# Tuning a minibinder against a GNAT family acetyltransferase

The starting design is a 68-residue minibinder that lays its second strand alongside a strand of its target, a GNAT family acetyltransferase from Synechococcales. Its first helix rests against a target helix, and the following loop meets a target loop.

Target sequence: MMPYFRSQPPAPRLPEGFVLVMEDQPADAPAVNRFLQQCGAPVRSDNTIARALQASAWTVRLLRNDQLVGFVRVTSDQALNANLWDLGVVPDEPQAKRLLAVLVHAALSRLRKELPGCSISLASPPQAIEVLETFDFITDPNGIRAMGLDL

Starting binder: MIEVGEGAPVTAEEAEDLADFLLDLKPPDDDDYTMKAVFRSKSSGGSVTVTLTVRKDGSVTAKVELKR

Here is the predicted structure of the unmutated complex.
């Protein structure tokens, strides 16, 4: 018995004043680095961020007044798996939930077209869990658990 | 109605992907809506900016701007 594909939730509205940017080439590592630090990431050099971006398949950015407000970065072996990284919105953004939904919807829309049937996973920040669940992400599917180690 | 401009700095495959992406960006309701999205092409290094306008009568137009 073949499982049904679940349709994606309806496209969320991007609030007025925001621009969605989807990029296949790394751009503006300093802006991404500042965004990540605003979201609580450890301090890293711009060069480290640039290397991460260059190694990634693509990114989705949400800009307001040319400022990076929301972000997600996708890596993939282009066959079996894709991972979401750095999913987030700057602190104190009043529309954070909607912007997270926009980021996730856009990333999934592209992944469904390019890699139908692939496994998609991430280590989610706490603020994104509820939004991700509306897109049918499951915490610890099949008893699989995330393990972390900082070197 | 969705329109994609000729002479875009994208391949035919990228143009098809952009069209599919634009269709997925349209909210299901018939309320007024405007969004701006940028796709930056891996093959050409250029960008395509789309301003999607949805009107209450359900009509959809896309303004496409090219930048190398």
């Amino acid at each position: 018995m073949m499982p049904y594909f679940r349709s994606q939730p309806p496209a969320p509205r991007l609030p007025e004043g925001f621009v969605l940017v989807m990029e296949d080439q790394p751009a503006d590592a300093p802006a991404v680095n500042r965004f990540l630090q605003q979201c609580g990431a450890p301090v890293r050099s711009d060069n480290t961020i640039a290397r991460a971006l260059q190694a990634s398949a693509w990114t989705v950015r949400l800009l307001r007044n040319d400022q990076l407000v929301g972000f997600v970065r996708v890596t993939s072996d282009q066959a079996l798996n894709a991972n979401l990284w750095d999913l987030g919105v700057v602190p104190d953004e009043p529309q954070a939930k909607r912007l997270l939904a926009v980021l996730v919807h856009a990333a999934l829309s592209r992944l469904r077209k390019e890699l139908p049937g692939c496994s998609i996973s991430l280590a989610s920040p706490p603020q994104a869990i509820e939004v991700l669940e509306t897109f049918d992400f499951i915490t610890d599917p099949n008893g699989i658990r995330a393990m972390g180690l900082d070197l | 109605m969705i329109e994609v401009g000729e002479g875009a700095p994208v391949t035919a495959e990228e143009a098809e992907d952009l069209a599919d992406f634009l269709l997925d960006l349209k909210p299901p309701d018939d309320d007024d809506y405007t969004m701006k999205a940028v796709f930056r092409s891996k093959s050409s290094g250029g960008s395509v900016t789309v301003t999607l306008t949805v009107r209450k009568d359900g009509s959809v137009t896309a303004k496409v701007e090219l930048k190398r």

All structures and changes in binding here come from computation, not measurement. Each variant mutates the reference, meaning the best binder so far. Residues belong to the binder unless marked as the target's.

## 1. P28W

Loop residue Pro28 rests against target Pro10. Is P28W a downgrade from the reference?

Yes, a predicted downgrade, with no reliable placement on the target. Tryptophan may be too bulky, or the loop may need proline's rigidity.

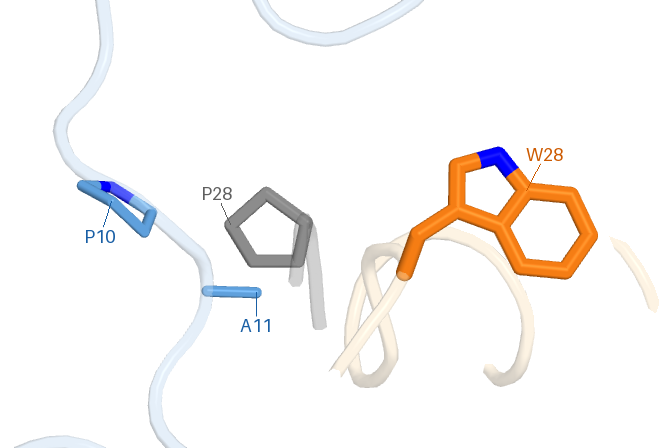
P28W near target Pro10 and Ala11, with the old side chain gray, the new one orange and target residues blue. These views use one predicted model apiece and draw its polar contacts as dashes; some don't hold up in repeat predictions, and the text doesn't count them.

## 2. D29F, D31E, V38T

Asp29 forms a salt bridge with target Arg13, which Asp31 grazes. Val38 pairs with the target strand and touches its Val21. What happens to binding with D29F, D31E and V38T?

It probably deteriorates, and the pose becomes uncertain. Losing the charge pair or making the strand contact more polar could be responsible.

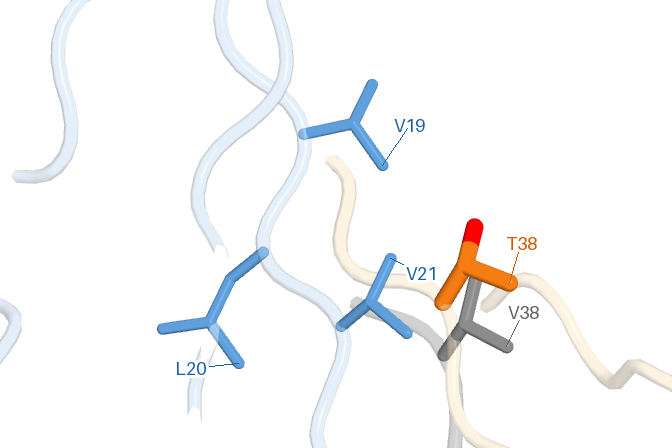
V38T beside target Val19, Leu20 and Val21.

## 3. D24E, K36R, A37K

Helix residue Asp24 meets target Ser109 and Lys113, while Lys36 and Ala37 lie along target Val19 and Leu20. Do D24E, K36R and A37K affect binding?

They seem to: predicted binding weakens, and no clear pose emerges. A charged lysine may fit poorly against target Leu20, though that mutation is not tested alone.

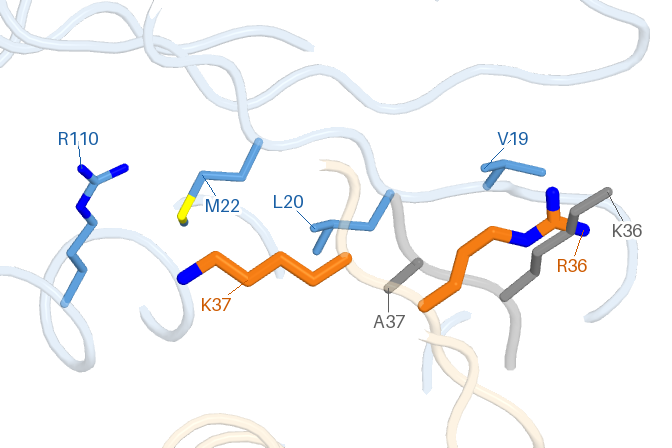
K36R and A37K, overlaid on the reference pose, near target Val19, Leu20 and Met22.

## 4. F39L

Strand residue Phe39 only brushes target Met22. Should we worry that F39L might wreck binding?

Yes, binding is predicted to worsen, with no dependable pose. So light a contact hardly explains this; perhaps the ring supports the binder's fold.

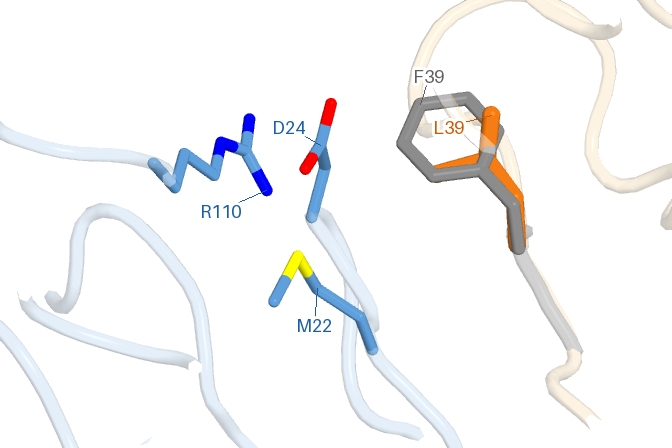
F39L near target Met22, Asp24 and Arg110.

## 5. D24S

Asp24 touches target Ser109 and forms a salt bridge with target Lys113. Should D24S count as a downgrade?

No, it is predicted to be essentially a lateral move. Serine just grazes target Ala11, His105 and Ser109, suggesting the bridge is dispensable. Elsewhere, Phe39 gains contact with target Asp24, and Lys42 loses its backbone hydrogen bond to target Gln25.

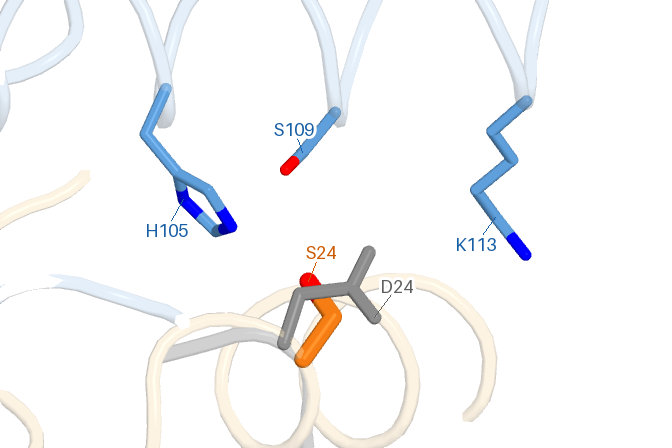
D24S beside target His105, Ser109 and Lys113.

## 6. D24P

What happens when D24P puts proline in place of that same aspartate, the partner of target Lys113?

Binding probably stays level. Proline makes no lasting contact, and the binder shifts. Loop contacts with target Pro10 and Arg13 are lost, perhaps offset by a new backbone hydrogen bond between Arg40 and target Asp24.

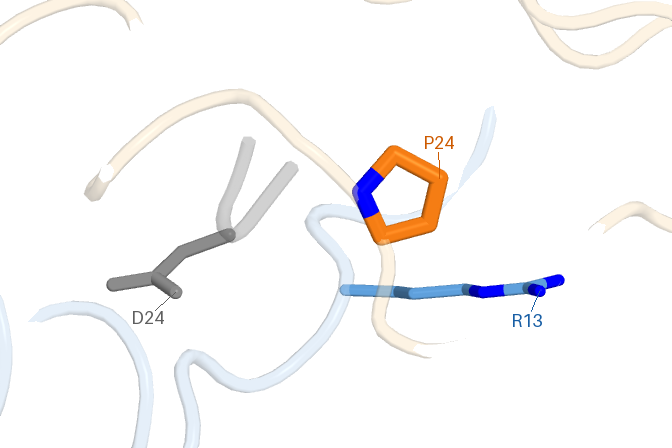
D24P with target Arg13, the old binder overlaid on the new pose.

## 7. Y33Q

Strand residue Tyr33 lies against target Arg13 and Leu14, hydrogen bonding to the latter's backbone. Does Y33Q affect binding?

It seems to: modelled binding weakens, and the placement becomes unreliable. Glutamine can hydrogen bond, but probably lacks the ring's reach and broad packing surface.

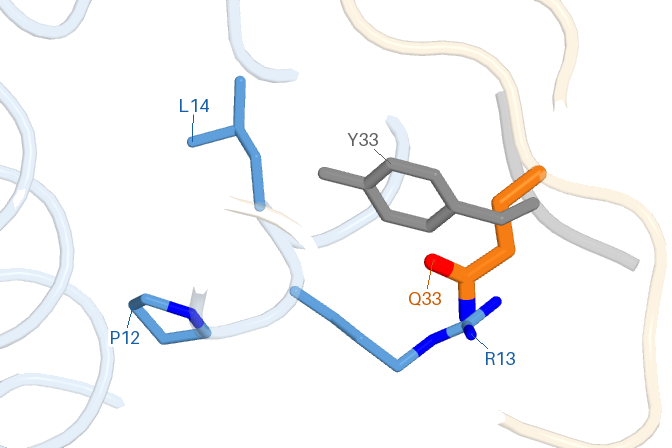
Y33Q, overlaid on the reference pose, beside target Pro12, Arg13 and Leu14.

## 8. D20S, F21Y, K36M

In the helix, Asp20 touches target Lys113 and Phe21 touches target Leu20 and Met22. Lys36 sits against target Val19. Are D20S, F21Y and K36M cause for worry?

Yes, binding is expected to worsen, and no convincing pose appears. One possible cause is burial of tyrosine's hydroxyl in a greasy patch.

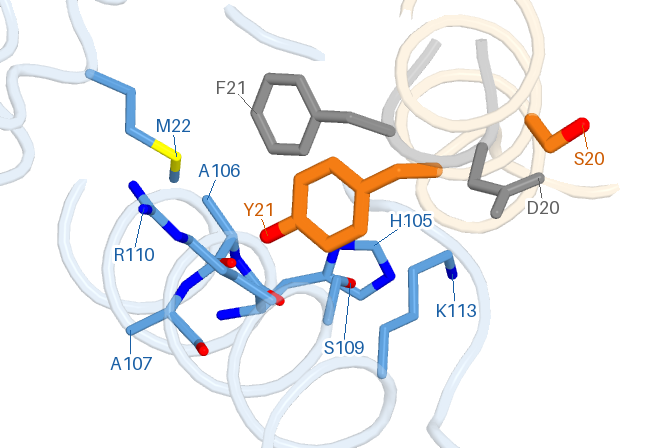
F21Y and D20S, overlaid on the reference pose, near target Met22, Ser109 and Lys113.

## 9. A62I

Ala62, in the fourth strand, has no stable contact with the target. Is A62I a step down?

No, it is a large predicted upgrade and becomes the reference. Isoleucine also stays off the target, but Arg40 gains a backbone hydrogen bond with target Asp24, while Lys42 loses one to target Gln25. The larger, strand-favoring side chain may stabilize the binder's fold.

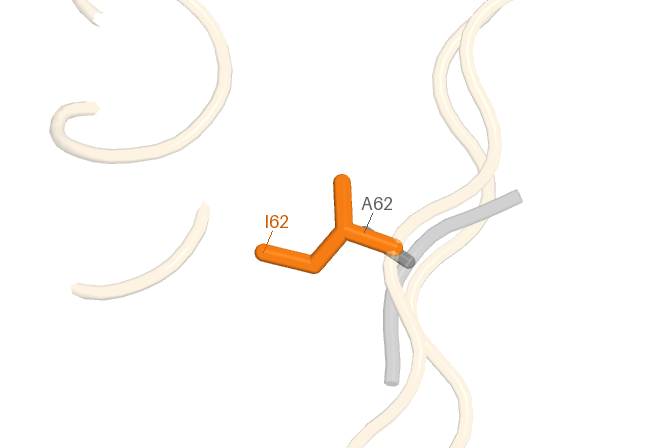
A62I, with no target residue close enough to draw.

## 10. K26I, D32L, K42R

In the loops, Lys26 grazes target Ala11, the Asp32 backbone bonds to target Arg13, and Lys42 touches target Asp24 and Gln25. How does binding respond to K26I, D32L and K42R?

It probably deteriorates sharply. These contacts persist, and Arg42 adds hydrogen bonds to the backbone of target Asp24 and Ser56. Phe21 loses touch with target Lys113, but the contacts do not readily explain so large a drop.

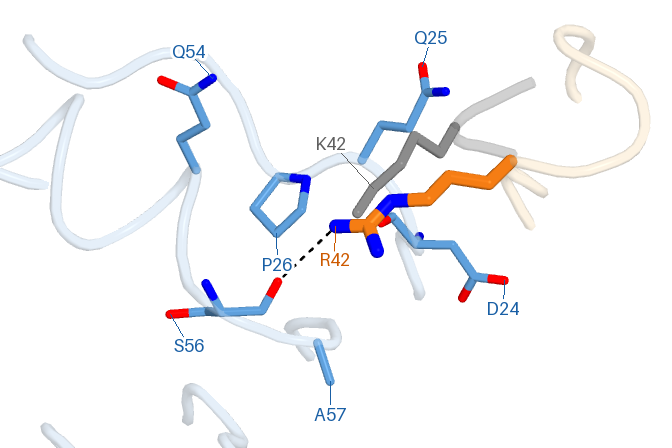
K42R near target Asp24, Gln25 and Ser56.

## 11. P27L, A37I, F39E

Pro27, Ala37 and Phe39 rest against target Arg13, Leu20 and Met22, respectively. Do P27L, A37I and F39E change binding?

Apparently so: predicted binding weakens greatly, leaving no trustworthy pose. A looser loop, a crowded strand or a charge beside methionine could each contribute.

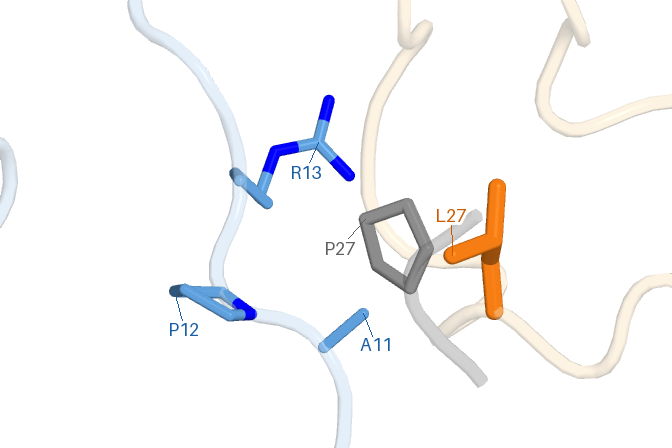
P27L, overlaid on the reference pose, near target Ala11, Pro12 and Arg13.

## 12. F21L, K26M, Y33Q

Phe21 now nestles among target Met22, Ser109, Arg110 and Lys113. Lys26 skims target Ala11, and Tyr33 holds target Arg13 and Leu14. Should F21L, K26M and Y33Q worry us?

Yes, binding is predicted to worsen. Leu21 touches target Leu20 and Ala106 instead, Met26 finds no steady partner, and Gln33 hydrogen bonds to target Arg13. The salt bridge to target Lys113 passes from Asp24 to Asp17. Lost aromatic packing is a plausible cause, consistent with Y33Q alone.

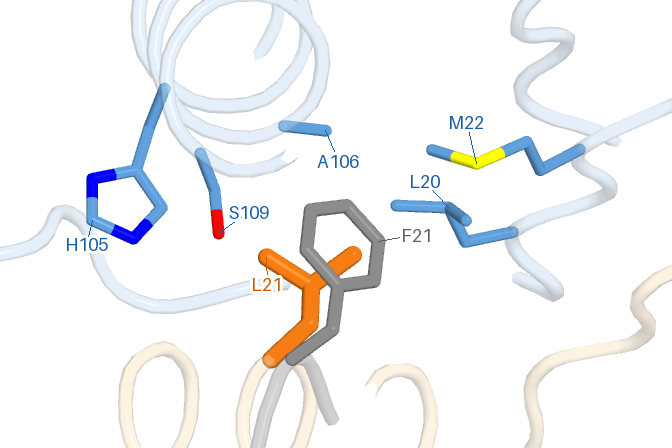
F21L near target Leu20, Met22 and Ala106, the old binder overlaid on the new pose.

## 13. L25Y, K36F, R40Y

Leu25 touches target Ala106, and Lys36 touches target Val19. Arg40 pairs with the target strand and forms a salt bridge with its Glu23. Do L25Y, K36F and R40Y amount to a downgrade?

Yes, a large predicted one, without a settled pose. The new rings may crowd the helix and strand contacts.

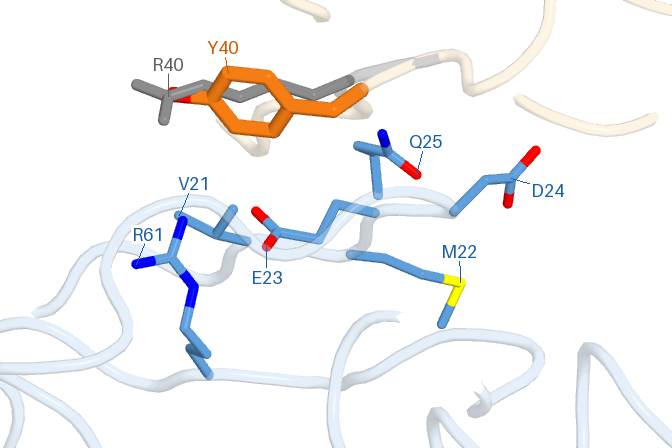
R40Y near target Glu23, Gln25 and Arg61.

## 14. P27L, D31L, S41A

Pro27 leans on target Arg13, while Asp31 and Ser41 only skim target Arg13 and Asp24, respectively. What happens with P27L, D31L and S41A?

Binding probably deteriorates greatly, and the pose is unresolved. Both variants containing P27L fare badly, suggesting that proline shapes the loop, though neither isolates it.

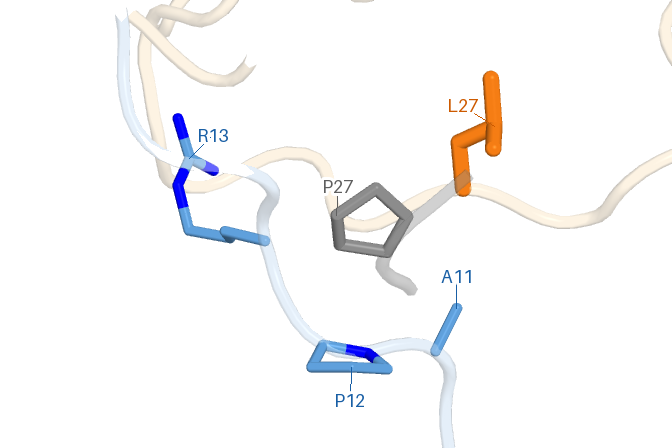
P27L beside target Ala11, Pro12 and Arg13, overlaid on the reference pose.

## 15. Y33N

Tyr33 lies against target Arg13 and bonds to the backbone of target Leu14. Does Y33N make a difference?

It seems to: computed binding weakens greatly, with no reliable pose. Like glutamine, asparagine probably cannot supply both the packing and the distant hydrogen bond.

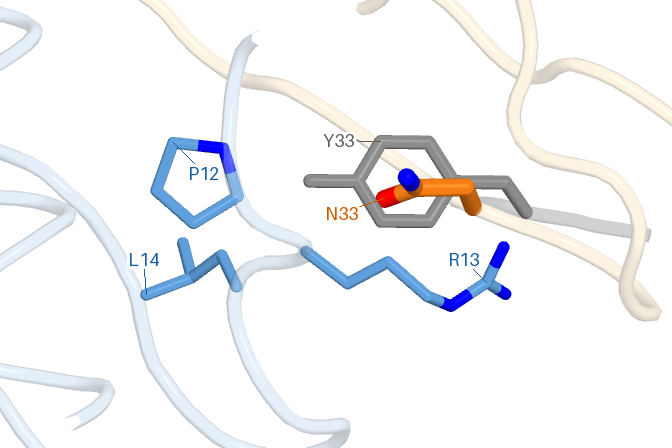
Y33N, overlaid on the reference pose, beside target Pro12, Arg13 and Leu14.

## 16. F21W, D32P, R40V

Phe21 sits between target Met22 and the target helix, the Asp32 backbone bonds to target Arg13, and Arg40 pairs with target Glu23. Should we fear for binding with F21W, D32P and R40V?

Yes, it is predicted to worsen greatly, and the placement is unclear. Tryptophan may overfill its site, proline may distort the loop, and valine cannot form a salt bridge.

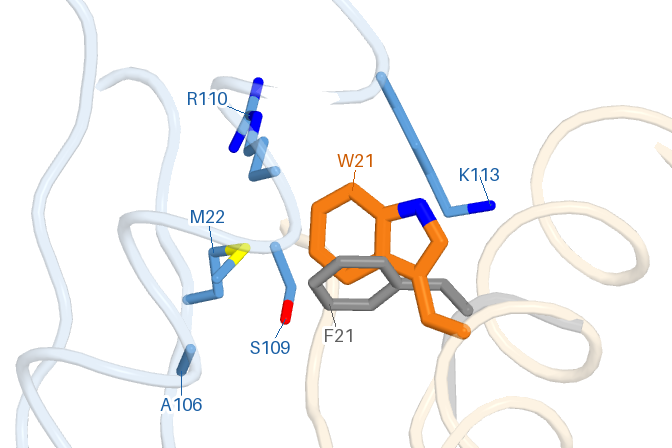
F21W, overlaid on the reference pose, among target Met22, Ser109, Arg110 and Lys113.

## 17. G46A, V48L, T49L

Gly46, Val48 and Thr49, in the third strand, make no lasting target contact. Is the variant with G46A, V48L and T49L a downgrade?

No, it is a large predicted upgrade and becomes the reference. The new residues also stay off the target. Arg40 gains contact with target Gln25 but loses its salt bridge and its backbone bonds to target Met22 and Asp24, while Lys42 nears the like-charged target Arg110. These changes do not explain the gain; better packing within the binder might.

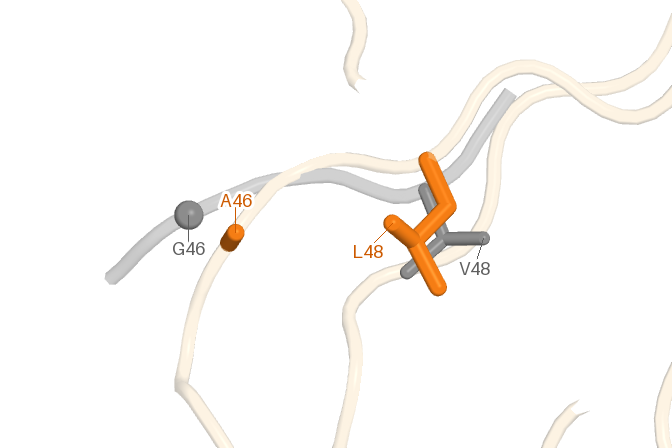
G46A and V48L, with no target residue close enough to draw.

## 18. A8V

Loop residue Ala8 has no regular partner on the target. What does A8V do to binding?

Binding probably stays level, so the reference stands. Valine finds no partner either, which likely explains the indifference.

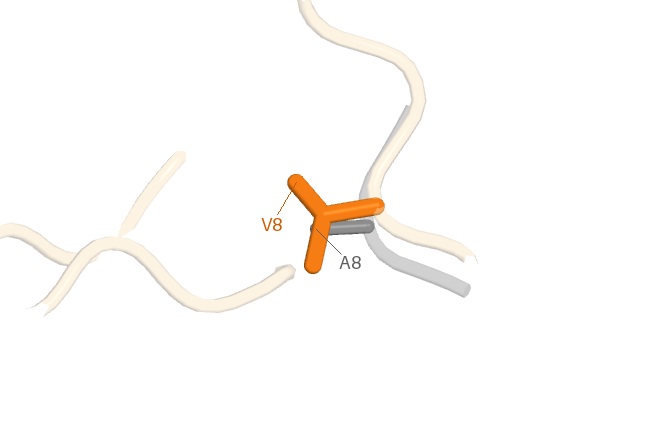
A8V, with no target residue close enough to draw.

## What this target wants from a binder

The best design is variant 17, which carries A62I, G46A, V48L and T49L and is predicted to bind far better than the start.

Final binder: MIEVGEGAPVTAEEAEDLADFLLDLKPPDDDDYTMKAVFRSKSSGASLLVTLTVRKDGSVTIKVELKR

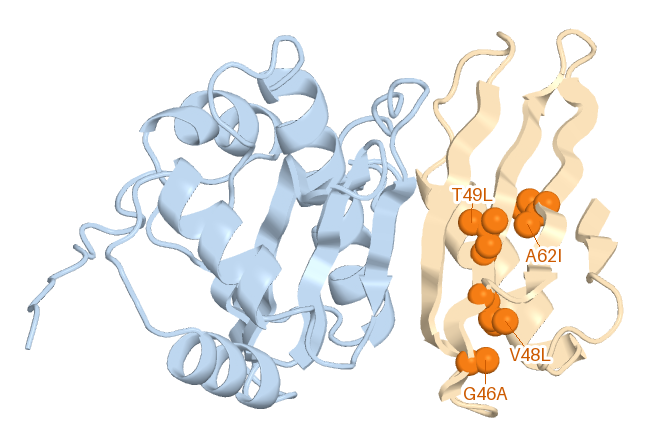
The final complex, with the target pale blue, the binder pale orange and the mutated side chains as orange spheres.

The predictions favor a strand whose Lys36 and Val38 backbones pair with target Leu20 and Met22, with nonpolar Met35, Ala37, Val38 and Phe39 covering the nearby hydrophobic side chains. On the target helix, they favor hydrophobic packing from Phe21 and Leu25, while the Asp24 salt bridge appears optional. At the target loop, they favor tyrosine's ring and hydroxyl at position 33 and proline at 28. Pro27 and the acidic Asp29, both facing target Arg13, also look worth keeping, though they change only alongside other residues.

The predictions disfavor amides at 33, tryptophan at 28, leucine at 39 and, less certainly, added bulk or charge at the hydrophobic contacts. Both large predicted gains come from bigger nonpolar residues in the third and fourth strands, which may support the interface without touching the target.